The surface this binder covers on its target, a VRR-NUC domain-containing protein, is built mainly on one helix. Target residues A66, F68, V69, W70 and Y73 provide a largely hydrophobic strip, while E63, E65 and E72 add negative charge around it. Beside it, W160, E161 and K164 of a second helix offer an aromatic ring and two opposite charges.

The target sequence is: MKIKSYKCPQCGREYNYANASGLKLCRACGCELDSLTVYSTDDGSTASDQTAETKRENREAEEQEALFVWAEYQSAAHPELNFLYHIPNEGKRSVAYGAALRRQGMKKGVPDLCLPVARGKYHGLYIEMKAGRNKPTVDQQWWLEALERQGFRAVWCSGWERAKEEISEYLKL

The starting binder, a 67-residue helical minibinder, is: QNANLTPEERLILRLAKLARENPKKSAKEIVKLFKSAKFQARVFKAARFSPEEAEEGIRLIMEAKRQ

Here is the predicted structure of the unmutated complex.
């Protein structure tokens, strides 16, 4: 079934599918628009693409949040986990704010997580978080490889449990 | 006292206790507190979860958020 219209979840303003195509923010209140199931008729392919991207981003964020619950719970037994931190390269931003962050040195593709704890031959651990079947982008893969060349362990993980395993193995080196 | 309870049941009991201890907070405010990693870990410690039970608790919370 195709979605014919959208409704802003914040303010309730309705959009038909033709004038909601390509919109990411509500023109009335500025909230992020999600696809809503309201009618069944014509295509909503642009809205479907936006919804799928939002769901992937939400799942990755959920996996990352779960990892930090684990890290917080285990930090009493493994104090090194207090050094695990998020490199905030993602999120909703105005064009102006995004440009400001880039002027301040934010770089595309840098891994999501860093554990700046040396182990074995490695100076630290970087992790790119993924969910489901998602793979690193070209920029993300470049960063993982570049960080390995600089003496870091740099991996990508699908799901928080794989990341937990990588961190646990790393801390044993 | 609650050694036979599943991790989910122990989590529910902890949430009920938090609601009783905070009678002026709405259910929405209690759920909001539970979003923080530090708060979730504190709840698992108060419920005396093993490491494996805490991992299952994390999975349960993730599943609940998706519904």
């Amino acid at each position: 079934m195709k979605i014919k219209s959208y409704k802003c979840p914040q303010c309730g303003r309705e959009y038909n599918y033709a004038n909601a195509s390509g919109l990411k923010l509500c023109r009335a209140c500025g909230c992020e628009l999600d696809s809503l199931t309201v009618y069944s008729t014509d295509d909503g392919s642009t809205a479907s693409d936006q919804t799928a991207e939002t769901k992937r981003e939400n799942r990755e964020a959920e996996e990352q949040e779960a990892l930090f619950v684990w890290a917080e719970y285990q930090s009493a037994a493994h104090p090194e986990l207090n050094f695990l931190y998020h490199i905030p390269n993602e999120g909703k931003r105005s064009v102006a704010y995004g440009a400001a962050l880039r002027r301040q040195g934010m770089k595309k593709g840098v891994p999501d997580l860093c554990l700046p704890v040396a182990r074995g031959k490695y100076h630290g651990l970087y992790i790119e978080m993924k969910a489901g079947r998602n793979k690193p982008t070209v920029d993300q893969q470049w960063w993982l490889e570049a960080l390995e060349r600089q003496g870091f362990r740099a991996v990508w993980c699908s799901g928080w449990e794989r990341a937990k395993e990588e961190i646990s193995e790393y801390l044993k080196l | 006292q609650n050694a036979n309870l599943t991790p989910e049941e122990r989590l529910i009991l902890r949430l009920a206790k938090l609601a009783r201890e905070n009678p002026k907070k709405s259910a929405k405010e209690i759920v909001k507190l539970f979003k923080s990693a530090k708060f979730q870990a504190r709840v698992f410690k108060a419920a005396r979860f093993s490491p494996e039970e805490a991992e299952e608790g994390i999975r349960l919370i993730m599943e609940a958020k998706r519904q």

Binder helices 3 and 4 do most of the work. From helix 3, A37, Q40, A41 and F44 face the hydrophobic strip; from helix 4, I58 sits among A66, V69, W70 and W160, flanked by charged residues. Every structure and every change in binding described here is a model's prediction; none has been observed in an experiment. Each mutant is built on the baseline, the best design so far.

The first mutant, I58W/R59H, alters two neighbors on helix 4. Its predicted affinity trails that of the baseline by a wide margin, so the baseline stands. I58 fills the space between the target's A66, V69, W70 and W160, and R59 forms a salt bridge with E161. The model finds no reliable placement for the mutant. Tryptophan is much larger than isoleucine and may be too bulky for this enclosed spot.

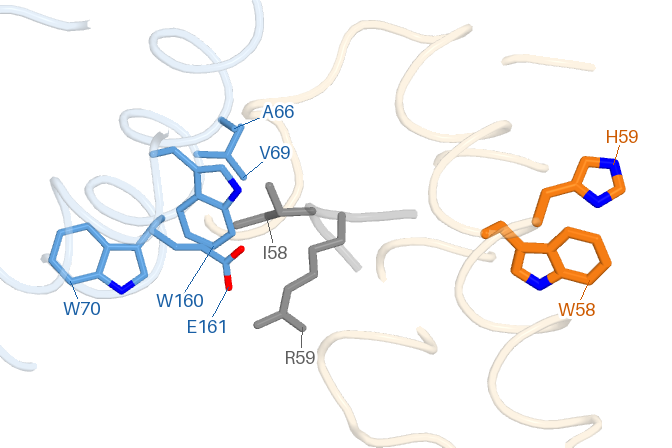
The I58W/R59H substitutions laid onto the earlier pose, with the old side chains gray, the new ones orange, and target residues A66, V69, W70, W160 and E161 blue. Each close-up shows one of several predicted models, with close polar atoms joined by dashes; the text goes by what most predictions agree on, which may be fewer bonds.

A41F/R59V pairs a helix 3 substitution with one on helix 4. Toward the target, this mutant is predicted to be the weaker binder, and the baseline is kept. A41 is a small contact against the target's E72 and Y73; R59 again gives up its salt bridge with E161. The mutant's own contacts cannot be read with confidence, but valine has no charge with which to answer E161, a likely part of the loss.

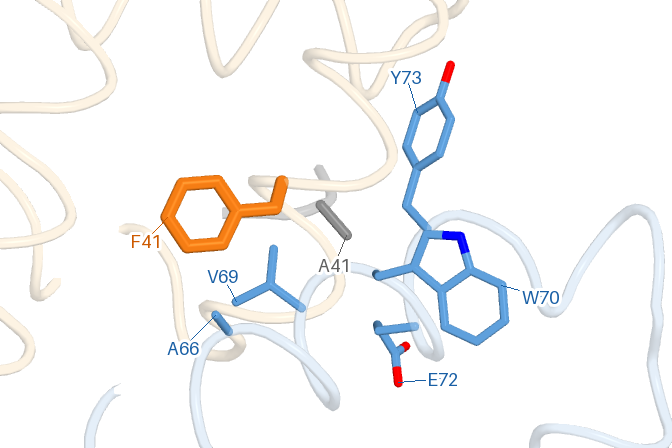
The A41F substitution laid onto the earlier pose, near target residues A66, V69, W70, E72 and Y73.

With A41V/E55Q/R66F, the predicted affinity for the target is far lower, and the baseline is unchanged. A41 lies against E72 and Y73, E55 contacts W160 and pairs with K164, and R66 pairs with E63, all on the target. The mutant's pose is uncertain. Glutamine and phenylalanine are both uncharged, so the two salt bridges probably cannot form as before.

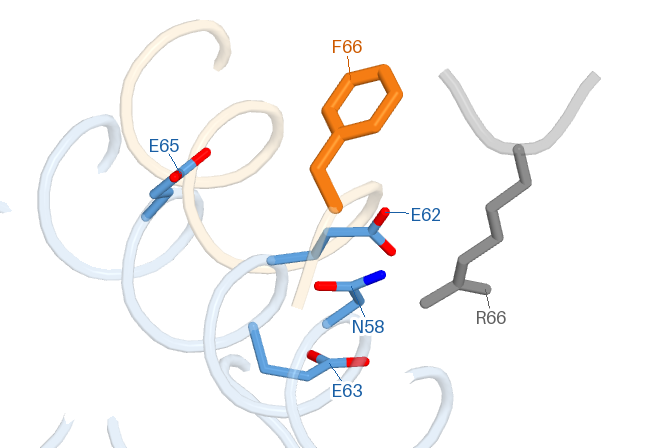
The R66F substitution laid onto the earlier pose, near target residues N58, E62, E63 and E65.

S50V/R59A is predicted to be strongly unfavorable for binding and is set aside. S50, in the loop before helix 4, has only a marginal contact with the target's Y73, whereas R59 both touches E161 and forms a salt bridge with it. Alanine is short and neutral, so the missing charge may matter here, although the uncertain pose leaves the share of each substitution open.

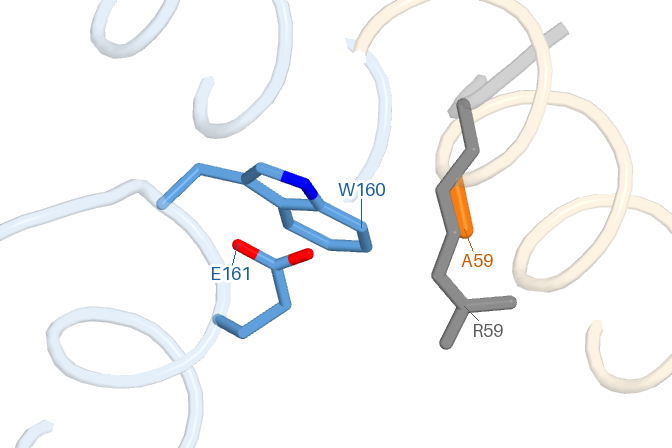
The R59A substitution, near target residues W160 and E161.

K45L/E55Q removes a charge from each of the two interface helices. Its affinity is predicted to fall well short of the baseline's, which remains in place. K45 rests against the target's Y73, and E55 bridges W160 and K164. No dependable pose emerges for the mutant. Glutamine is close to glutamate in size but neutral, which suggests that the charge facing K164 has value.

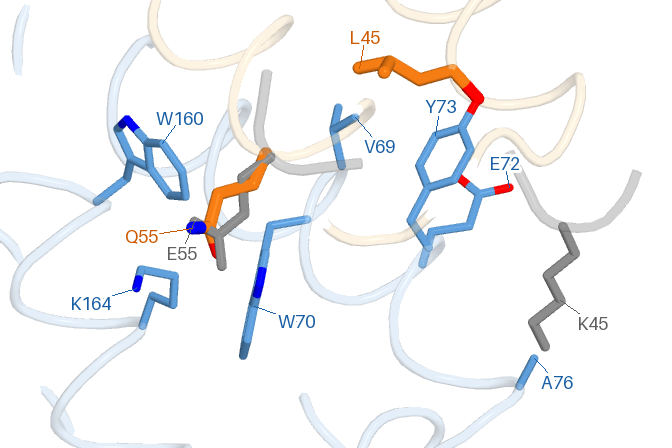
The K45L and E55Q substitutions, near target residues V69, W70, E72, Y73, A76, W160 and K164.

The F44K/K45R mutant is modelled as a much weaker binder of the target, so neither substitution is carried forward. F44 places an aromatic ring against the target's V69 and Y73, with K45 next to it on Y73. The new contacts are unresolved. Lysine at position 44 brings a charge to a hydrophobic contact, a plausible source of the loss; arginine at 45 keeps the original charge.

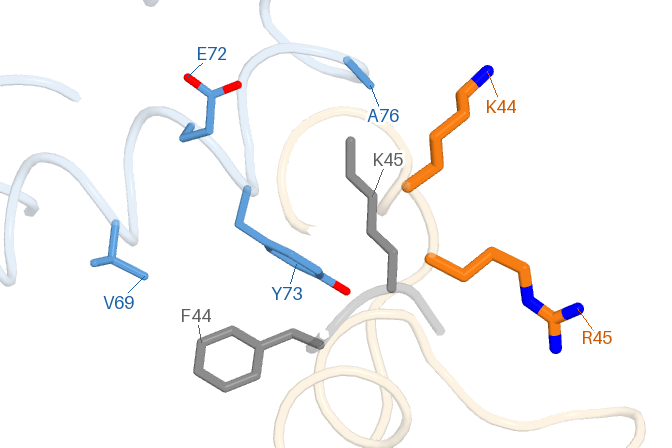
The F44K and K45R substitutions laid onto the earlier pose, near target residues V69, E72, Y73 and A76.

After A37L/Q40K/A41F, the affinity for the target is predicted to be far lower, and the baseline holds. All three positions lie on helix 3: A37 meets the target's F68 and V69, Q40 meets V69, and A41 meets E72 and Y73. The model is unsure how the mutant sits. Leucine and phenylalanine are both larger than alanine, and there may be too little room for them between the helices.

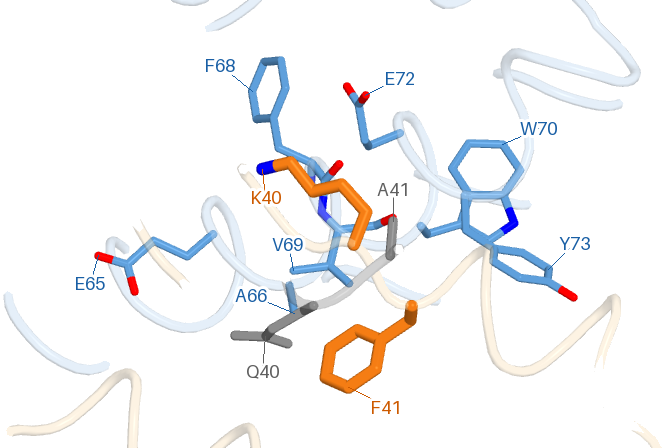
The Q40K and A41F substitutions laid onto the earlier pose, near target residues E65, A66, F68, V69, W70, E72 and Y73.

F44Y/F49L looks conservative, exchanging one aromatic residue for another and one hydrophobic residue for another. It is nonetheless predicted to be highly unfavorable for binding, and is not kept. F44 lies on the target's V69 and Y73; F49 makes a hydrogen bond to Y73 through its backbone. The mutant's placement is not trustworthy. Tyrosine adds a polar hydroxyl to phenylalanine, which may suit this hydrophobic contact poorly.

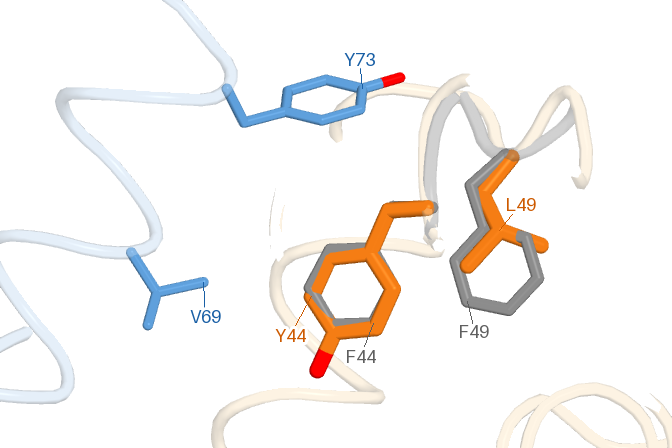
The F44Y and F49L substitutions, near target residues V69 and Y73.

F44E/I58T/K65E changes two hydrophobic contacts and one charged one. The predicted affinity is far below that of the baseline, which is retained. F44 covers V69 and Y73, I58 fits among A66, V69, W70 and W160, and K65 forms a salt bridge with E65 of the target. The resulting contacts are unclear. Glutamate at binder position 65 would face a like charge, so repulsion probably replaces attraction there.

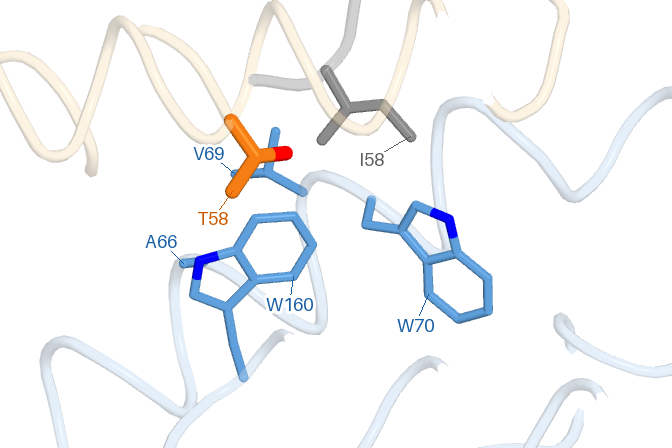
The I58T substitution, near target residues A66, V69, W70 and W160.

The A37L/P51Y/A54F mutant is expected to bind the target much more weakly, and the baseline stays. A37 touches the target's F68 and V69, A54 touches Y73, and P51 is only at the fringe of Y73 and Q74. All three replacements are larger than the originals. Crowding is a reasonable inference, but with no firm pose it cannot be assigned to one position.

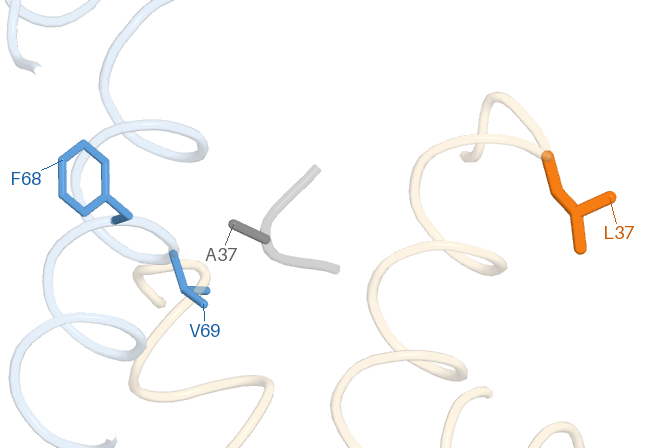
The A37L substitution laid onto the earlier pose, near target residues F68 and V69.

With K45L/A54I, the computed affinity for the target is much lower, and both substitutions are dropped. K45 and A54 approach the target's Y73 from different helices. How the mutant would meet Y73 is not resolved. Isoleucine is bulkier than alanine and may not fit at position 54, though the loss of lysine's charge at 45 is not excluded.

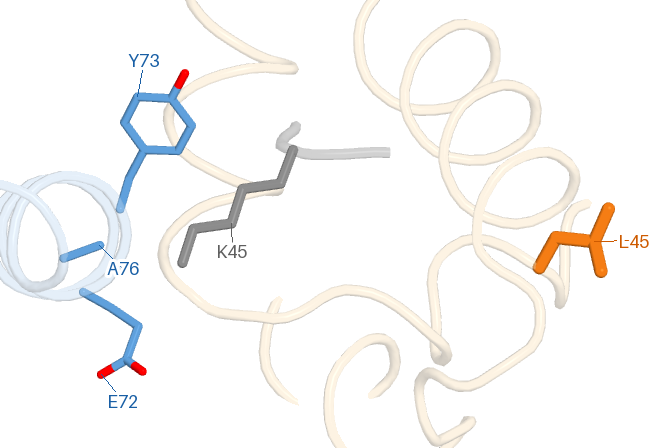
The K45L substitution laid onto the earlier pose, near target residues E72, Y73 and A76.

E55L/A64E is predicted to be very unfavorable for binding, leaving the baseline as it was. E55 contacts the target's W160 and K164 and holds a salt bridge with the latter; A64 has no lasting contact with the target. The pose is again unreliable. Leucine is hydrophobic and cannot pair with K164, a likely cost, while the contacts say nothing about the effect of A64E.

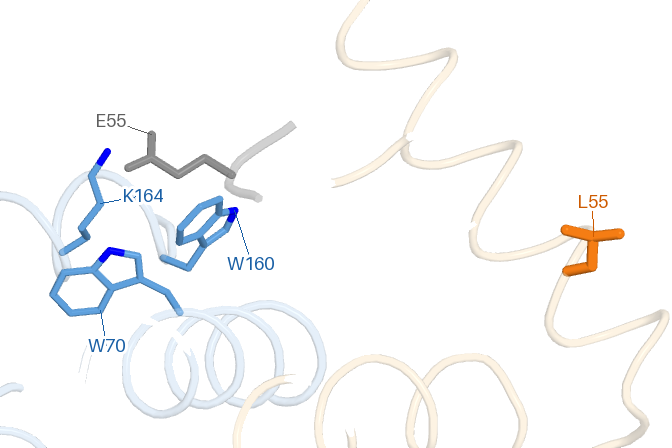
The E55L substitution laid onto the earlier pose, near target residues W70, W160 and K164.

Q40Y/K45R returns to helix 3. Its predicted affinity exceeds that of the baseline, and both substitutions are carried forward. Y40 still lies on the target's V69, now with an aromatic ring. R45 keeps its contact with Y73, and its side chain gains hydrogen bonds to the backbone of E72 and Y73. Elsewhere, K65 gains contact with E62 and M62 loses contact with W160. The new hydrogen bonds may contribute, but the two substitutions are not separated.

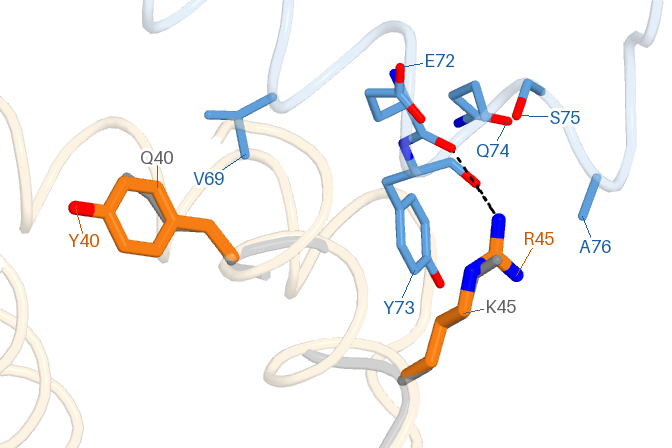
The Q40Y and K45R substitutions, near target residues V69, E72, Y73, Q74, S75 and A76.

Built on that new baseline, A37Q/K38I/F44L is modelled as by far the weaker binder, and it is rejected. A37 lies against the target's F68 and V69, K38 against E72, and F44 against V69 and Y73. The mutant has no pose that can be trusted. Leucine is hydrophobic but lacks an aromatic ring, so part of the contact with V69 and Y73 may be lost.

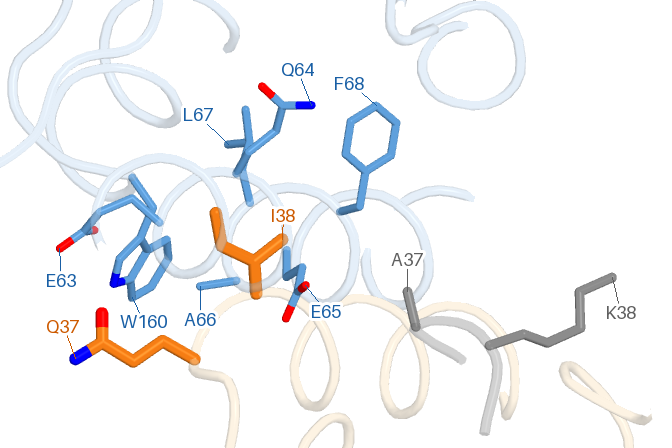
The A37Q and K38I substitutions laid onto the earlier pose, near target residues E63, Q64, E65, A66, L67, F68 and W160.

E21K/K35P acts away from the main contacts. After it, the affinity for the target is predicted to be higher, and the pair joins the baseline. Neither original residue has a lasting contact with the target. K21 still has none, and P35 only grazes R27. These contacts are too slight to explain the gain.

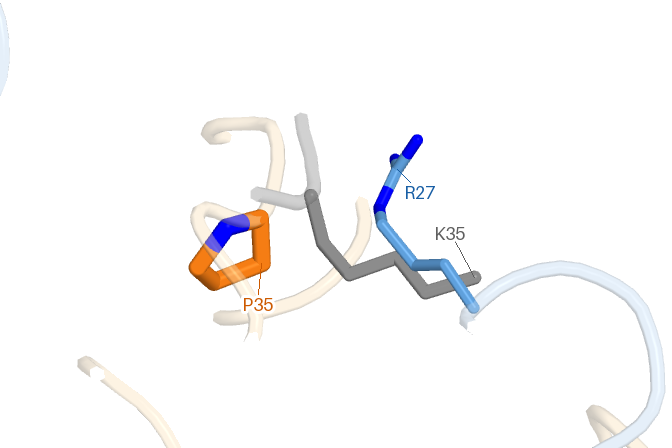
The K35P substitution, with the old binder laid onto the new pose, near target residue R27.

E8P/F34Y is predicted to be severely unfavorable for binding, so the baseline does not change. E8, on helix 1, has no lasting contact with the target, and F34, in a loop, lightly touches R27. With the mutant's pose uncertain, the contacts do not account for so large a loss.

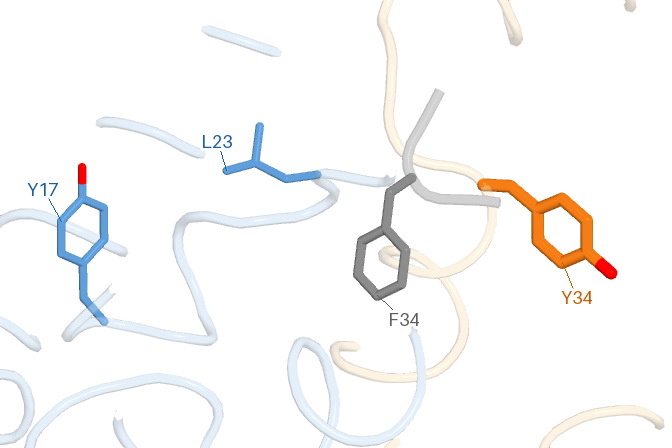
The F34Y substitution, near target residues Y17 and L23.

I12V/F34N/R48K is predicted to exceed the baseline in affinity, and all three substitutions are kept. Positions 12 and 48 have no lasting contact with the target before or after. At 34, the light touch on R27 gives way to a hydrogen bond from the binder's backbone to that residue. This may help, although it does not come from asparagine's side chain, and the substitutions are not tested apart.

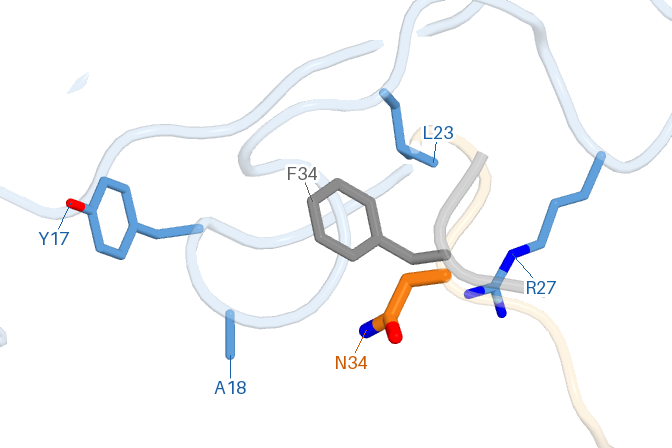
The F34N substitution, near target residues Y17, A18, L23 and R27.

This last mutant is the overall best, predicted to bind far more strongly than the starting design: QNANLTPEERLVLRLAKLARKNPKKSAKEIVKLNPSAKFYARVFRAAKFSPEEAEEGIRLIMEAKRQ

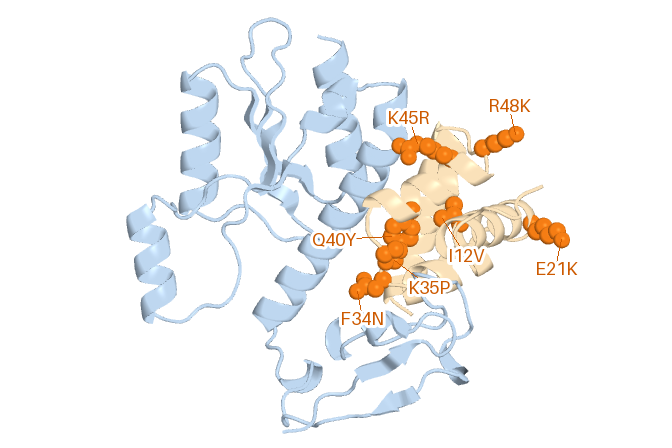
The whole final complex, with the target pale blue, the binder pale orange, and the side chains that differ from the start shown as orange spheres.

What this target wants, as far as the predictions go, is a close hydrophobic fit framed by matched charges. At position 44, they favor phenylalanine against V69 and Y73: lysine, tyrosine, glutamate and leucine all appear in losing mutants. Isoleucine is favored at 58, where neither the larger tryptophan nor the smaller, polar threonine succeeds. Small alanines are favored at 37, 41 and 54, where every larger replacement tried accompanies a loss.

Charge calls for equal care. The predictions favor keeping E55 opposite K164, R59 opposite E161 and K65 opposite E65, and avoiding neutral or like-charged replacements there. At 45, arginine is favored alongside Y40, but it also occurs in a losing mutant with F44K, so its benefit may depend on its company. Beyond the helices, the backbone contact near R27 merits preserving. Since every mutant combines substitutions, these remain preferences of position and pattern, not proven effects of single residues.